# A nanobody against S-adenosylmethionine decarboxylase

Target, S-adenosylmethionine decarboxylase: MMNNWRELAADIIRQRLIVEGTLHSPFTAEQMTKYCSEITKVLNMTSVTAPVCNYDGDYGWCAYMHWKESGMHIYAWDERTPSFFSVDIYTCKYFEPSDAVEYTKNFFGEQLINIVWKE

Starting nanobody, numbered sequentially along the chain: EVQLVESGGGLVQPGGSLRLSCAASGFTIDDSTHIHWVRRAPGKGEELVARLNLFIGRTYYADSVKGRFTISADISKNTAYLQMNSLRVEDTAVYYCARERSGGAARSRLELLAHWGQGTLVTVSS

Structure prediction before any mutation:
């Protein structure tokens, strides 16, 4: 498939970061709420609402965080062995990707098996 | 209203030390605050010298100052600091502190910065 990407609005900032990993134990609802609150501070974003956390019944917890600068969503696949998570960040305000990645590593600590990221 | 006031500059010999202060008013330095020190040498543009992300304790230093300068903050005093050791003639500049602005588009770290202080002059000379 050909890549048809071109800038339709080059003056609008759209910074993206995907952080994914595998865990020894599930990414819980309590952890998701804490992660959303803390990463907001790590990236110096402004919350519009409290984090919205839901359980998908089939797979695991998910969360959405709405910032004035755009936001973030998280999906967890807790039925897998090992458990898997994906964090997707999209903003109109510059942030240091390494701040988000290093925060995520430290947040999980010994719970983390592997971590990867893509800008 | 929102202000950052730098102090602690002066004349110092090469090899000497200075500690710069950045007192904040009109807002509170907290764990979500990102503090920057920027310098402007005569005839040169702005150079990011140091950055502190208080929440995760991460620091950044320009290669030219690594190992000699240390950024820190004391939340209880609403003040940030730049400890400058082993000063060199090329460190002569006006030093500014700045914080990252809330909201709005920004494409780079320098574009993020708002509420610059008036600066404090550091002169390193024999």
């Amino acid at each position: 498939m050909m890549n048809n990407w071109r800038e339709l609005a080059a003056d609008i900032i759209r910074q993206r970061l995907i952080v994914e990993g595998t865990l020894h134990s599930p990414f819980t609802a309590e952890q998701m709420t804490k992660y959303c609150s803390e990463i907001t501070k790590v990236l110096n974003m402004t919350s519009v609402t409290a984090p919205v956390c839901n359980y998908d019944g089939d797979y695991g917890w998910c969360a959405y965080m709405h910032w004035k600068e755009s936001g973030m969503h998280i999906y967890a696949w807790d039925e897998r062995t090992p458990s898997f998570f994906s964090v997707d960040i999209y903003t109109c305000k510059y942030f240091e990707p390494s701040d988000a990645v290093e925060y995520t590593k430290n947040f999980f600590g010994e719970q983390l098996i592997n971590i990867v990221w893509k800008e | 209203e929102v202000q950052l006031v730098e102090s602690g500059g002066g004349l110092v010999q090469p090899g000497g030390s200075l500690r710069l202060s950045c007192a904040a008013s009109g807002f509170t330095i907290d764990d979500s605050t990102h503090i920057h020190w920027v310098r402007r040498a005569p005839g040169k543009g702005e150079e990011l010298v140091a950055r502190l992300n208080l929440f995760i304790g991460r620091t950044y230093y320009a290669d030219s100052v690594k190992g000699r300068f240390t950024i820190s903050a004391d939340i209880s005093k609403n003040t940030a600091y730049l400890q400058m050791n082993s000063l060199r003639v090329e460190d002569t500049a006006v030093y500014y502190c700045a914080r990252e602005r809330s909201g709005g588009a920004a494409r780079s770290r320098l574009e993020l910065l708002a509420h610059w202080g008036q600066g404090t002059l550091v002169t390193v000379s024999s």

Every structure here, and every gain, loss or tie in binding, was computed rather than measured.

## CDR2 and the neighbouring loops

Round 1 combined R51->N and A105->F. Binder R51 had formed a salt bridge with target D99, and A105 had grazed target C92. Against the starting design, the pair was predicted to leave binding about unchanged, and it was not kept. N51 found no steady partner, F105 rested on target C92, and binder R58 lost contact with target S98 and E102. The new packing may have offset these losses.

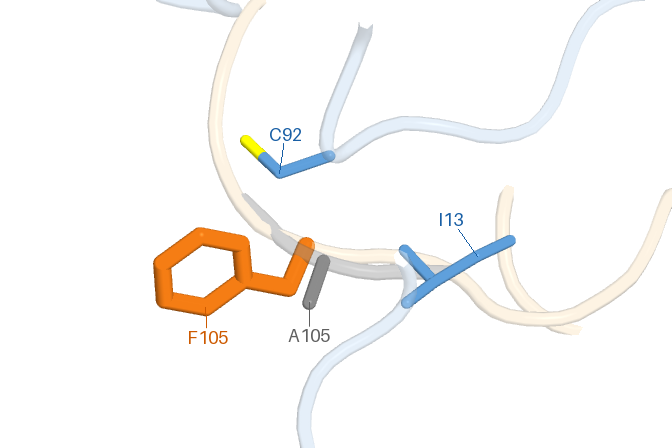
A105->F beside target I13 and C92, with the old side chain gray, the new one orange and target residues blue. Dashes in these pictures mark polar contacts in a single prediction; a bond that most other predictions lack is treated as absent in the text.

Round 2 paired S32->T with R58->K. Binder S32 had lain against target K41, while R58 had hydrogen-bonded to target S98, formed a salt bridge with D99 and leaned on E102. With these swaps, predicted binding stayed about where it was, so the starting design remained the running best. Both conservative replacements reproduced the old contacts, which probably explained the tie.

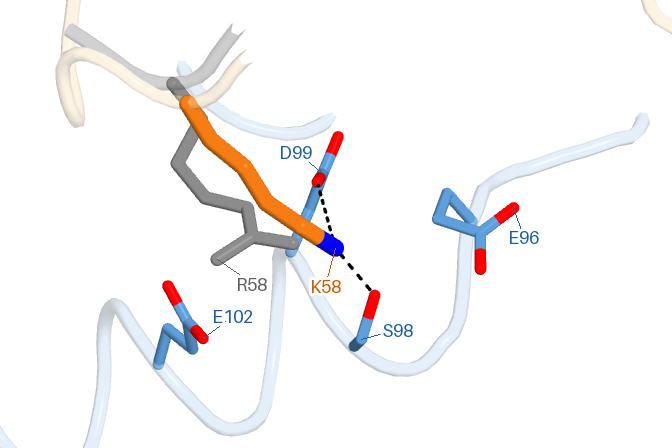
R58->K beside target E96, S98, D99 and E102.

Round 3 tried G104->Y, where the glycine had only brushed target K93. Binding was evaluated, and the swap was predicted neither to help nor to hurt appreciably, so glycine stayed. The tyrosine skimmed target K68, E69, C92 and K93, apparently finding room but no surface against which to bury its ring.

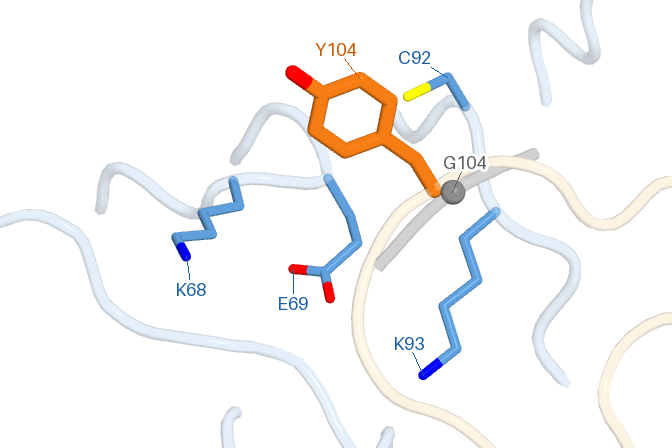
G104->Y near target K68, E69, C92 and K93.

Round 4 made R58->K alone, replacing the arginine that touched target S98, D99 and E102. Against the running best, the swap won on predicted binding and was carried forward. K58 kept the hydrogen bond to target S98 and the packing on E102 but lacked the D99 salt bridge, so the contacts did not explain the gain. Comparison with round 2 suggested that S32->T had cancelled the benefit there.

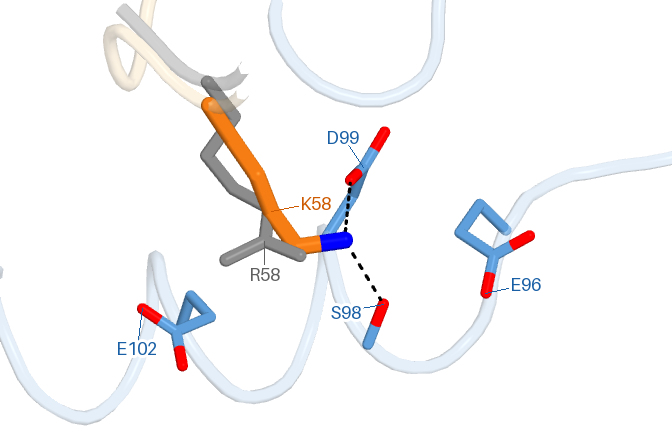
R58->K with target E96, S98, D99 and E102.

Round 5 brought together N53->D, I56->A and S108->N. Binder N53 had hydrogen-bonded to target D99 and the V42 backbone, I56 had nestled against target V42, D99 and Y103, and S108 had grazed target Y94. The resulting design was predicted to be a far looser binder than the running best and was dropped. It could not be placed reliably on the target. An acid facing target D99 and the loss of hydrophobic bulk at binder position 56 were both plausible causes, though neither was isolated.

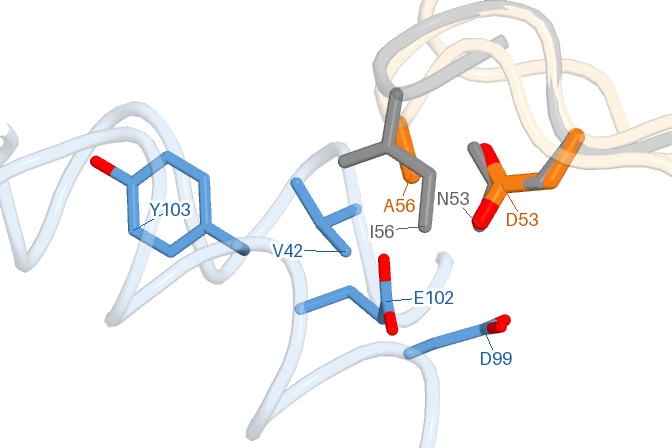
I56->A and N53->D, with the variant laid onto the earlier design's pose, near target V42, D99, E102 and Y103.

Round 6 tested N53->Y alone, again removing the amide that linked the target's V42 backbone and D99. Against the running best, this was predicted to leave a much poorer binder, and N53 was retained. No trustworthy binding position emerged. This site probably needed a compact hydrogen-bond donor, which neither a bulky tyrosine nor the earlier aspartate could supply.

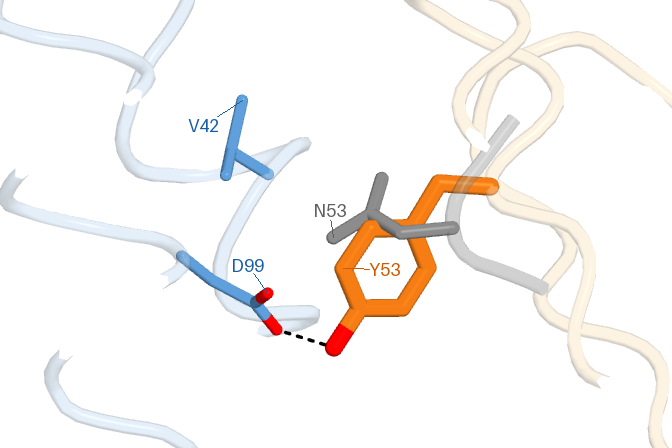
N53->Y beside target V42 and D99.

## Binder position 109 and target Y94 to E96

Round 7 introduced R109->Y. The arginine had lain on target Y94 and formed a salt bridge with E96. With tyrosine there, predicted binding got better, and this became the running best. Y109 packed against target Y94 and E96 and hydrogen-bonded to the E96 backbone. Elsewhere, the binder's S102 backbone gained a hydrogen bond to target T46, its R101 backbone lost one to target K93, and its R107 stopped packing against target D11. A ring with a polar tip seemed to suit this loop better than a flexible positive side chain.

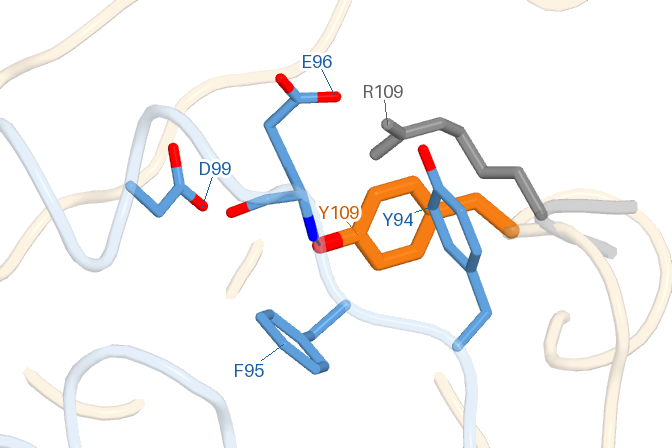
R109->Y beside target Y94, F95, E96 and D99.

Round 8 made Y109->F, removing the hydroxyl from the residue that sat on target Y94 and E96 and bonded to the E96 backbone. On evaluation, the swap hurt predicted binding, so tyrosine stayed. F109 preserved the packing but not the hydrogen bond. Binder Y60 also lost its bond to target S98, while H34 gained contact with target N44. The hydroxyl therefore appeared to be part of tyrosine's advantage.

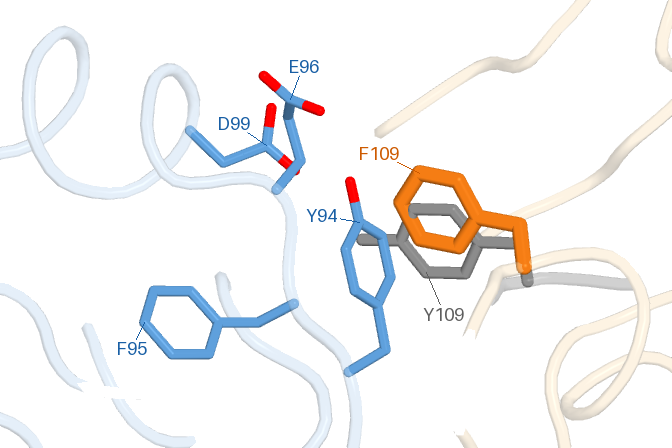
Y109->F beside target Y94, F95, E96 and D99.

## CDR1 and binder position 51

Round 9 combined S32->G, H34->D and R51->H. Binder S32 had touched target K41, H34 had hydrogen-bonded to the target's V42 backbone and rested on L43, and R51 had paired with target D99. Against the running best, the trio lost heavily on predicted binding and was discarded. The complex was too uncertain for contacts to be read. Aspartate cannot normally donate a hydrogen bond to a backbone carbonyl, which made H34->D one suspect.

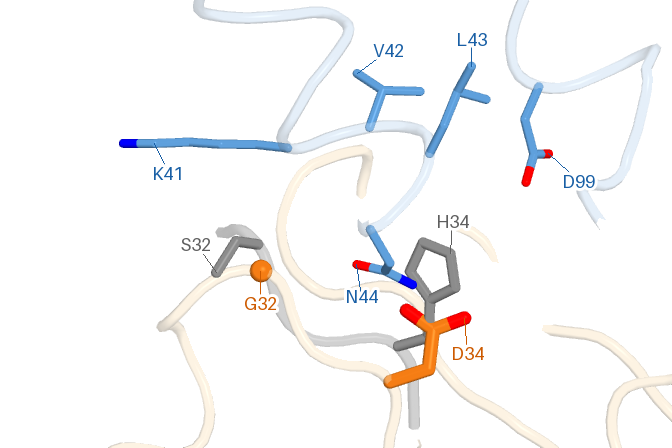
H34->D and S32->G near target K41, V42, L43, N44 and D99.

Round 10 tried H34->Y with R51->G, replacing the same partners of target V42, L43 and D99. The result was expected to bind far more loosely than the running best and was set aside. Again, no dependable arrangement on the target was found. Since losing the R51 salt bridge had been tolerated in round 1, H34 looked the more sensitive position, although glycine at 51 might also have loosened the binder's fold.

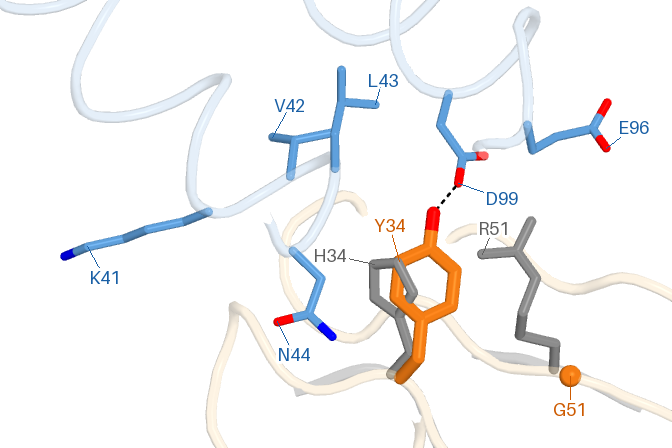
H34->Y and R51->G near target K41, V42, L43, N44, E96 and D99.

## Along CDR3

Round 11 made R101->H, at a residue only lightly in touch with target N44 and K93. Against the running best, it was predicted to leave a poorer binder and was not kept. H101 made the same faint contacts, but the binder's S102 backbone lost its hydrogen bond to target T46, and R107 gained one to the target's D11 backbone. The residue's own contacts did not explain the loss, which may have come from a shift in the loop.

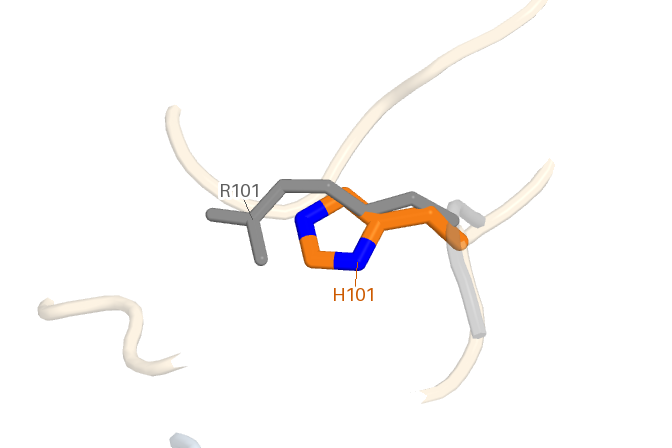
R101->H, with no target residue close enough to be drawn.

Round 12 tested Y109->K, replacing the ring that lay on target Y94 and E96 and bonded to the E96 backbone. Here modelled binding got much worse, and Y109 stayed. Lysine touched target Y94 and formed a salt bridge with E96, as arginine had. Binder H34, R101 and G103 gained contacts with target N44, K93 and E69 respectively, while S102 lost its bond to target T46. Charge pairing again seemed a poor substitute for the ring and its hydrogen bond, perhaps because water competes well for exposed charges.

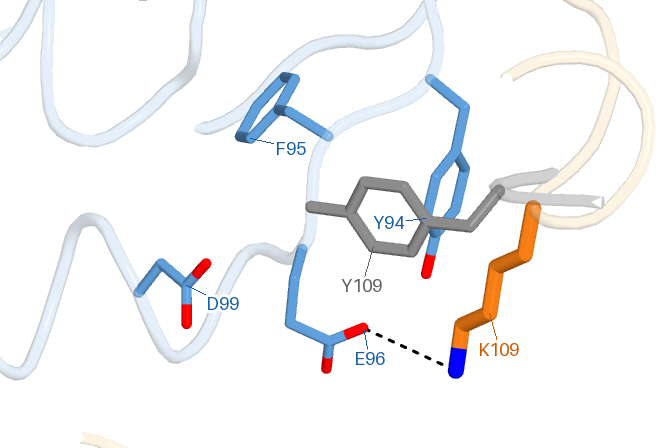
Y109->K beside target Y94, F95, E96 and D99.

Round 13 tried A106->L, where alanine had made backbone-to-backbone hydrogen bonds with target C92 and Y94. When binding was computed, the swap hurt it, and leucine was dropped. Those bonds disappeared, leaving L106 skimming target D11, I13, C92 and K93. Binder Y60 lost its contacts with target E96, S98 and D99, although S32 and H34 gained contacts with target N44 and K58 paired with target D99. The larger side chain probably kept the two backbones apart.

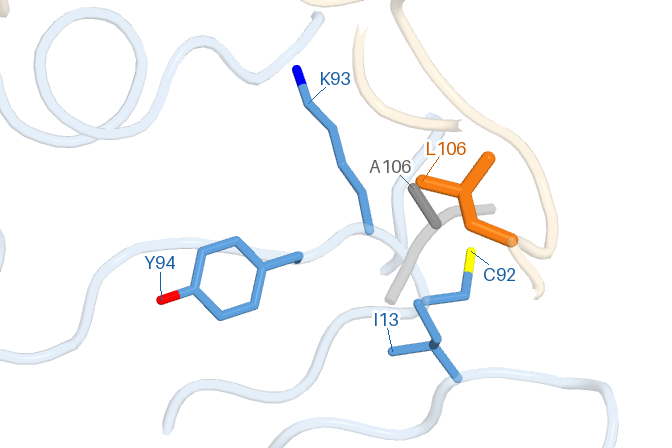
A106->L near target I13, C92, K93 and Y94.

## Across the three CDRs

Round 14 paired S32->D with S108->N. Binder S32 had rested on target K41, and S108 had brushed target Y94. Against the running best, the pair won on predicted binding, and both swaps were carried forward. D32 had no stable contact, N108 still only brushed target Y94, and the binder's S102 backbone lost its bond to target T46. The contacts did not account for the improvement, and neither swap could be credited alone.

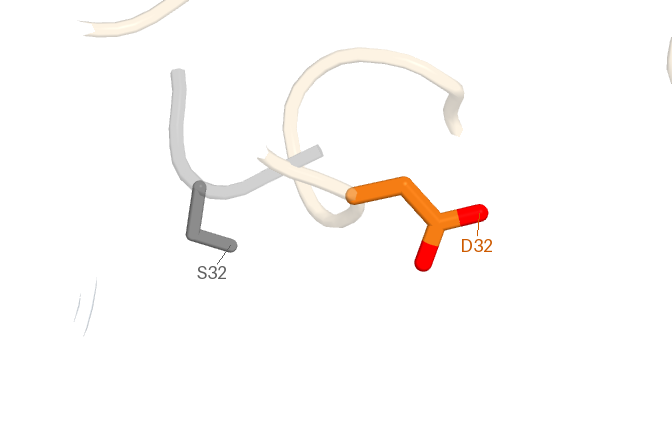
S32->D, with the old binder laid onto the new pose and no target residue close enough to be drawn.

Round 15 restored the starting arginines through K58->R and Y109->R. Binder K58 had hydrogen-bonded to target S98, while Y109 had covered target Y94, F95 and E96 and bonded to the E96 backbone. The resulting binder was predicted to be far looser than the running best and was discarded. R58 kept its bond to target S98 and regained D99 and E102, while R109 touched target Y94 and paired with E96. Binder F55 lost contact with target Y103. In line with rounds 4 and 7, the restored salt bridges seemed worth less than what they replaced.

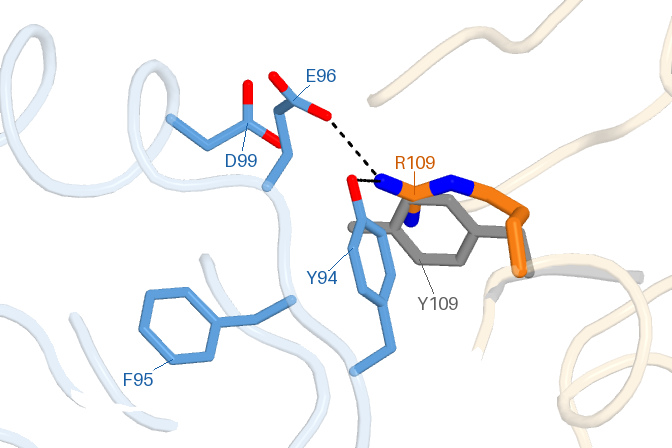
Y109->R beside target Y94, F95, E96 and D99.

Round 16 combined Y109->V and L112->E. The tyrosine had spanned target Y94 to E96, and the leucine had leaned on target K93. Against the running best, these swaps were predicted to leave a much poorer binder, and neither was kept. V109 reached only target Y94, while E112 touched target K93 and Y94 and hydrogen-bonded to the Y94 backbone. Binder K58 gained a salt bridge with target E102, and Y60 lost its bond to target S98. Losing tyrosine was the likeliest cause, given its other replacements, though the glutamate's effect was not separated.

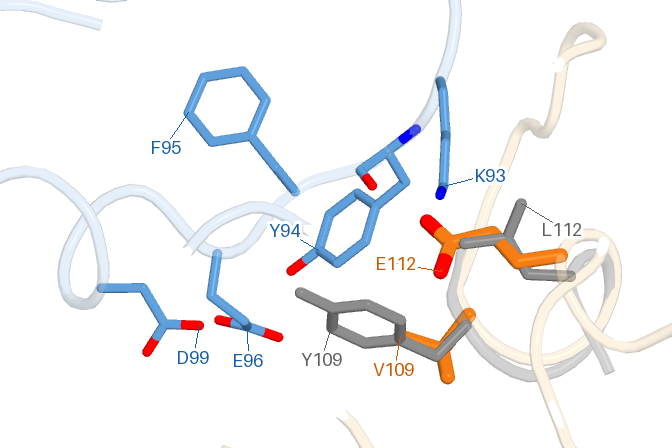
Y109->V and L112->E near target K93, Y94, F95, E96 and D99.

Round 17 made F55->A, A106->G and L112->V. Binder F55 had lain across target E38, K41, V42 and Y103, A106 had bonded to the target backbone at C92 and Y94, and L112 had touched target K93. With these smaller residues, predicted binding got better, giving a new running best. A55 touched only target V42, while G106 and V112 kept their predecessors' contacts. Binder D32 gained a hydrogen bond to target N44, K58 gained salt bridges with target D99 and E102, and Y60 lost its bond to target S98. Less bulk may have let the loops settle more comfortably, but no swap was isolated.

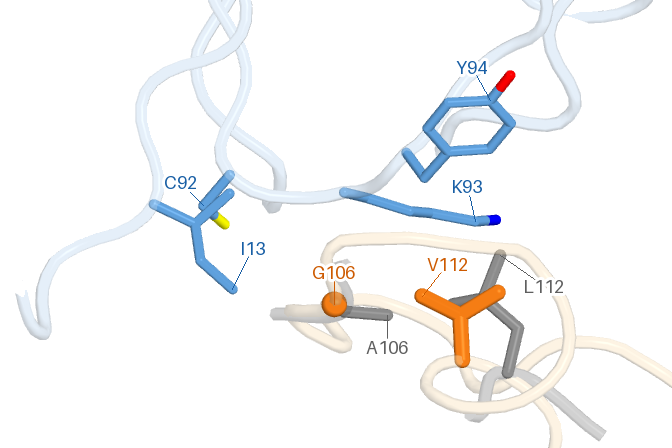
A106->G and L112->V near target I13, C92, K93 and Y94.

Round 18 tried S102->E, G104->R and N108->E. Binder S102 had hydrogen-bonded to target T46, G104 had grazed target E69, C92 and K93, and N108 had brushed target Y94. On evaluation, the swaps hurt predicted binding and were dropped. E102 formed a salt bridge with target K68 instead, R104 rested on target C92, and E108 remained marginal. The bond to the target's C92 backbone moved from binder G106 to A105, whose packing shifted from target C92 to K93, and the binder's R101 backbone also bonded to K93. The added charges or bulk may have pulled the loop out of its preferred alignment.

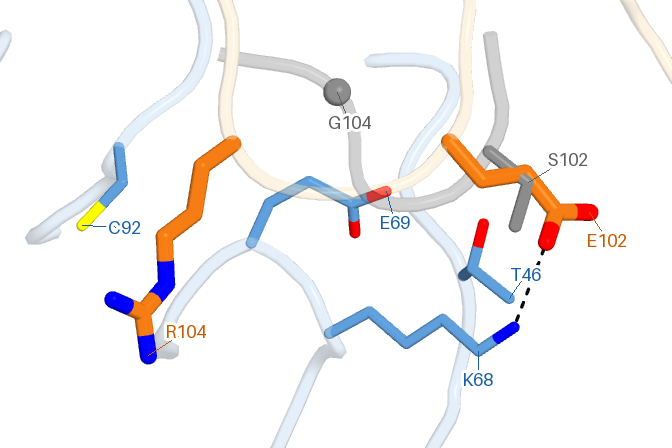
S102->E and G104->R near target T46, K68, E69 and C92.

## The whole interface

The overall best was the design from round 17, carrying S32->D, F55->A, R58->K, A106->G, S108->N, R109->Y and L112->V. It was predicted to bind far better than the start, and its interface was modelled with confidence.

Final nanobody: EVQLVESGGGLVQPGGSLRLSCAASGFTIDDDTHIHWVRRAPGKGEELVARLNLAIGKTYYADSVKGRFTISADISKNTAYLQMNSLRVEDTAVYYCARERSGGAGRNYLEVLAHWGQGTLVTVSS

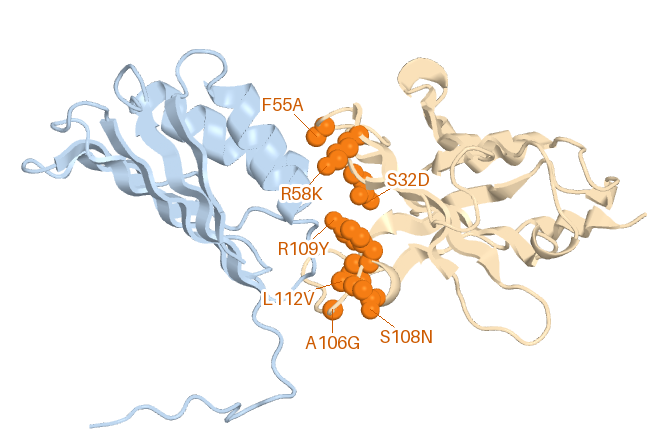
The whole final complex, with the target pale blue, the binder pale orange and the side chains that differ from the start as orange spheres.

Along the target's C92 to E96 loop, the predictions favored a close fit with hydrogen bonds to the target backbone. That meant tyrosine at binder position 109, offering both a ring and a hydroxyl, and glycine or alanine at 106 so that the backbones could pair. Leucine or valine at 112 supplied packing against target K93.

Around target V42 and D99, they favored keeping the binder's hydrogen-bonding N53 and, on the weaker evidence of combined swaps, H34 and the hydrophobic I56. Lysine was preferred to arginine at binder position 58, facing target S98, D99 and E102, and a large ring at 55 was dispensable.

The predictions argued against bulk at binder positions 53 and 106, histidine at 101, and phenylalanine or a positive side chain at 109. They also discouraged giving up a well-placed hydrogen bond or ring contact to gain a salt bridge.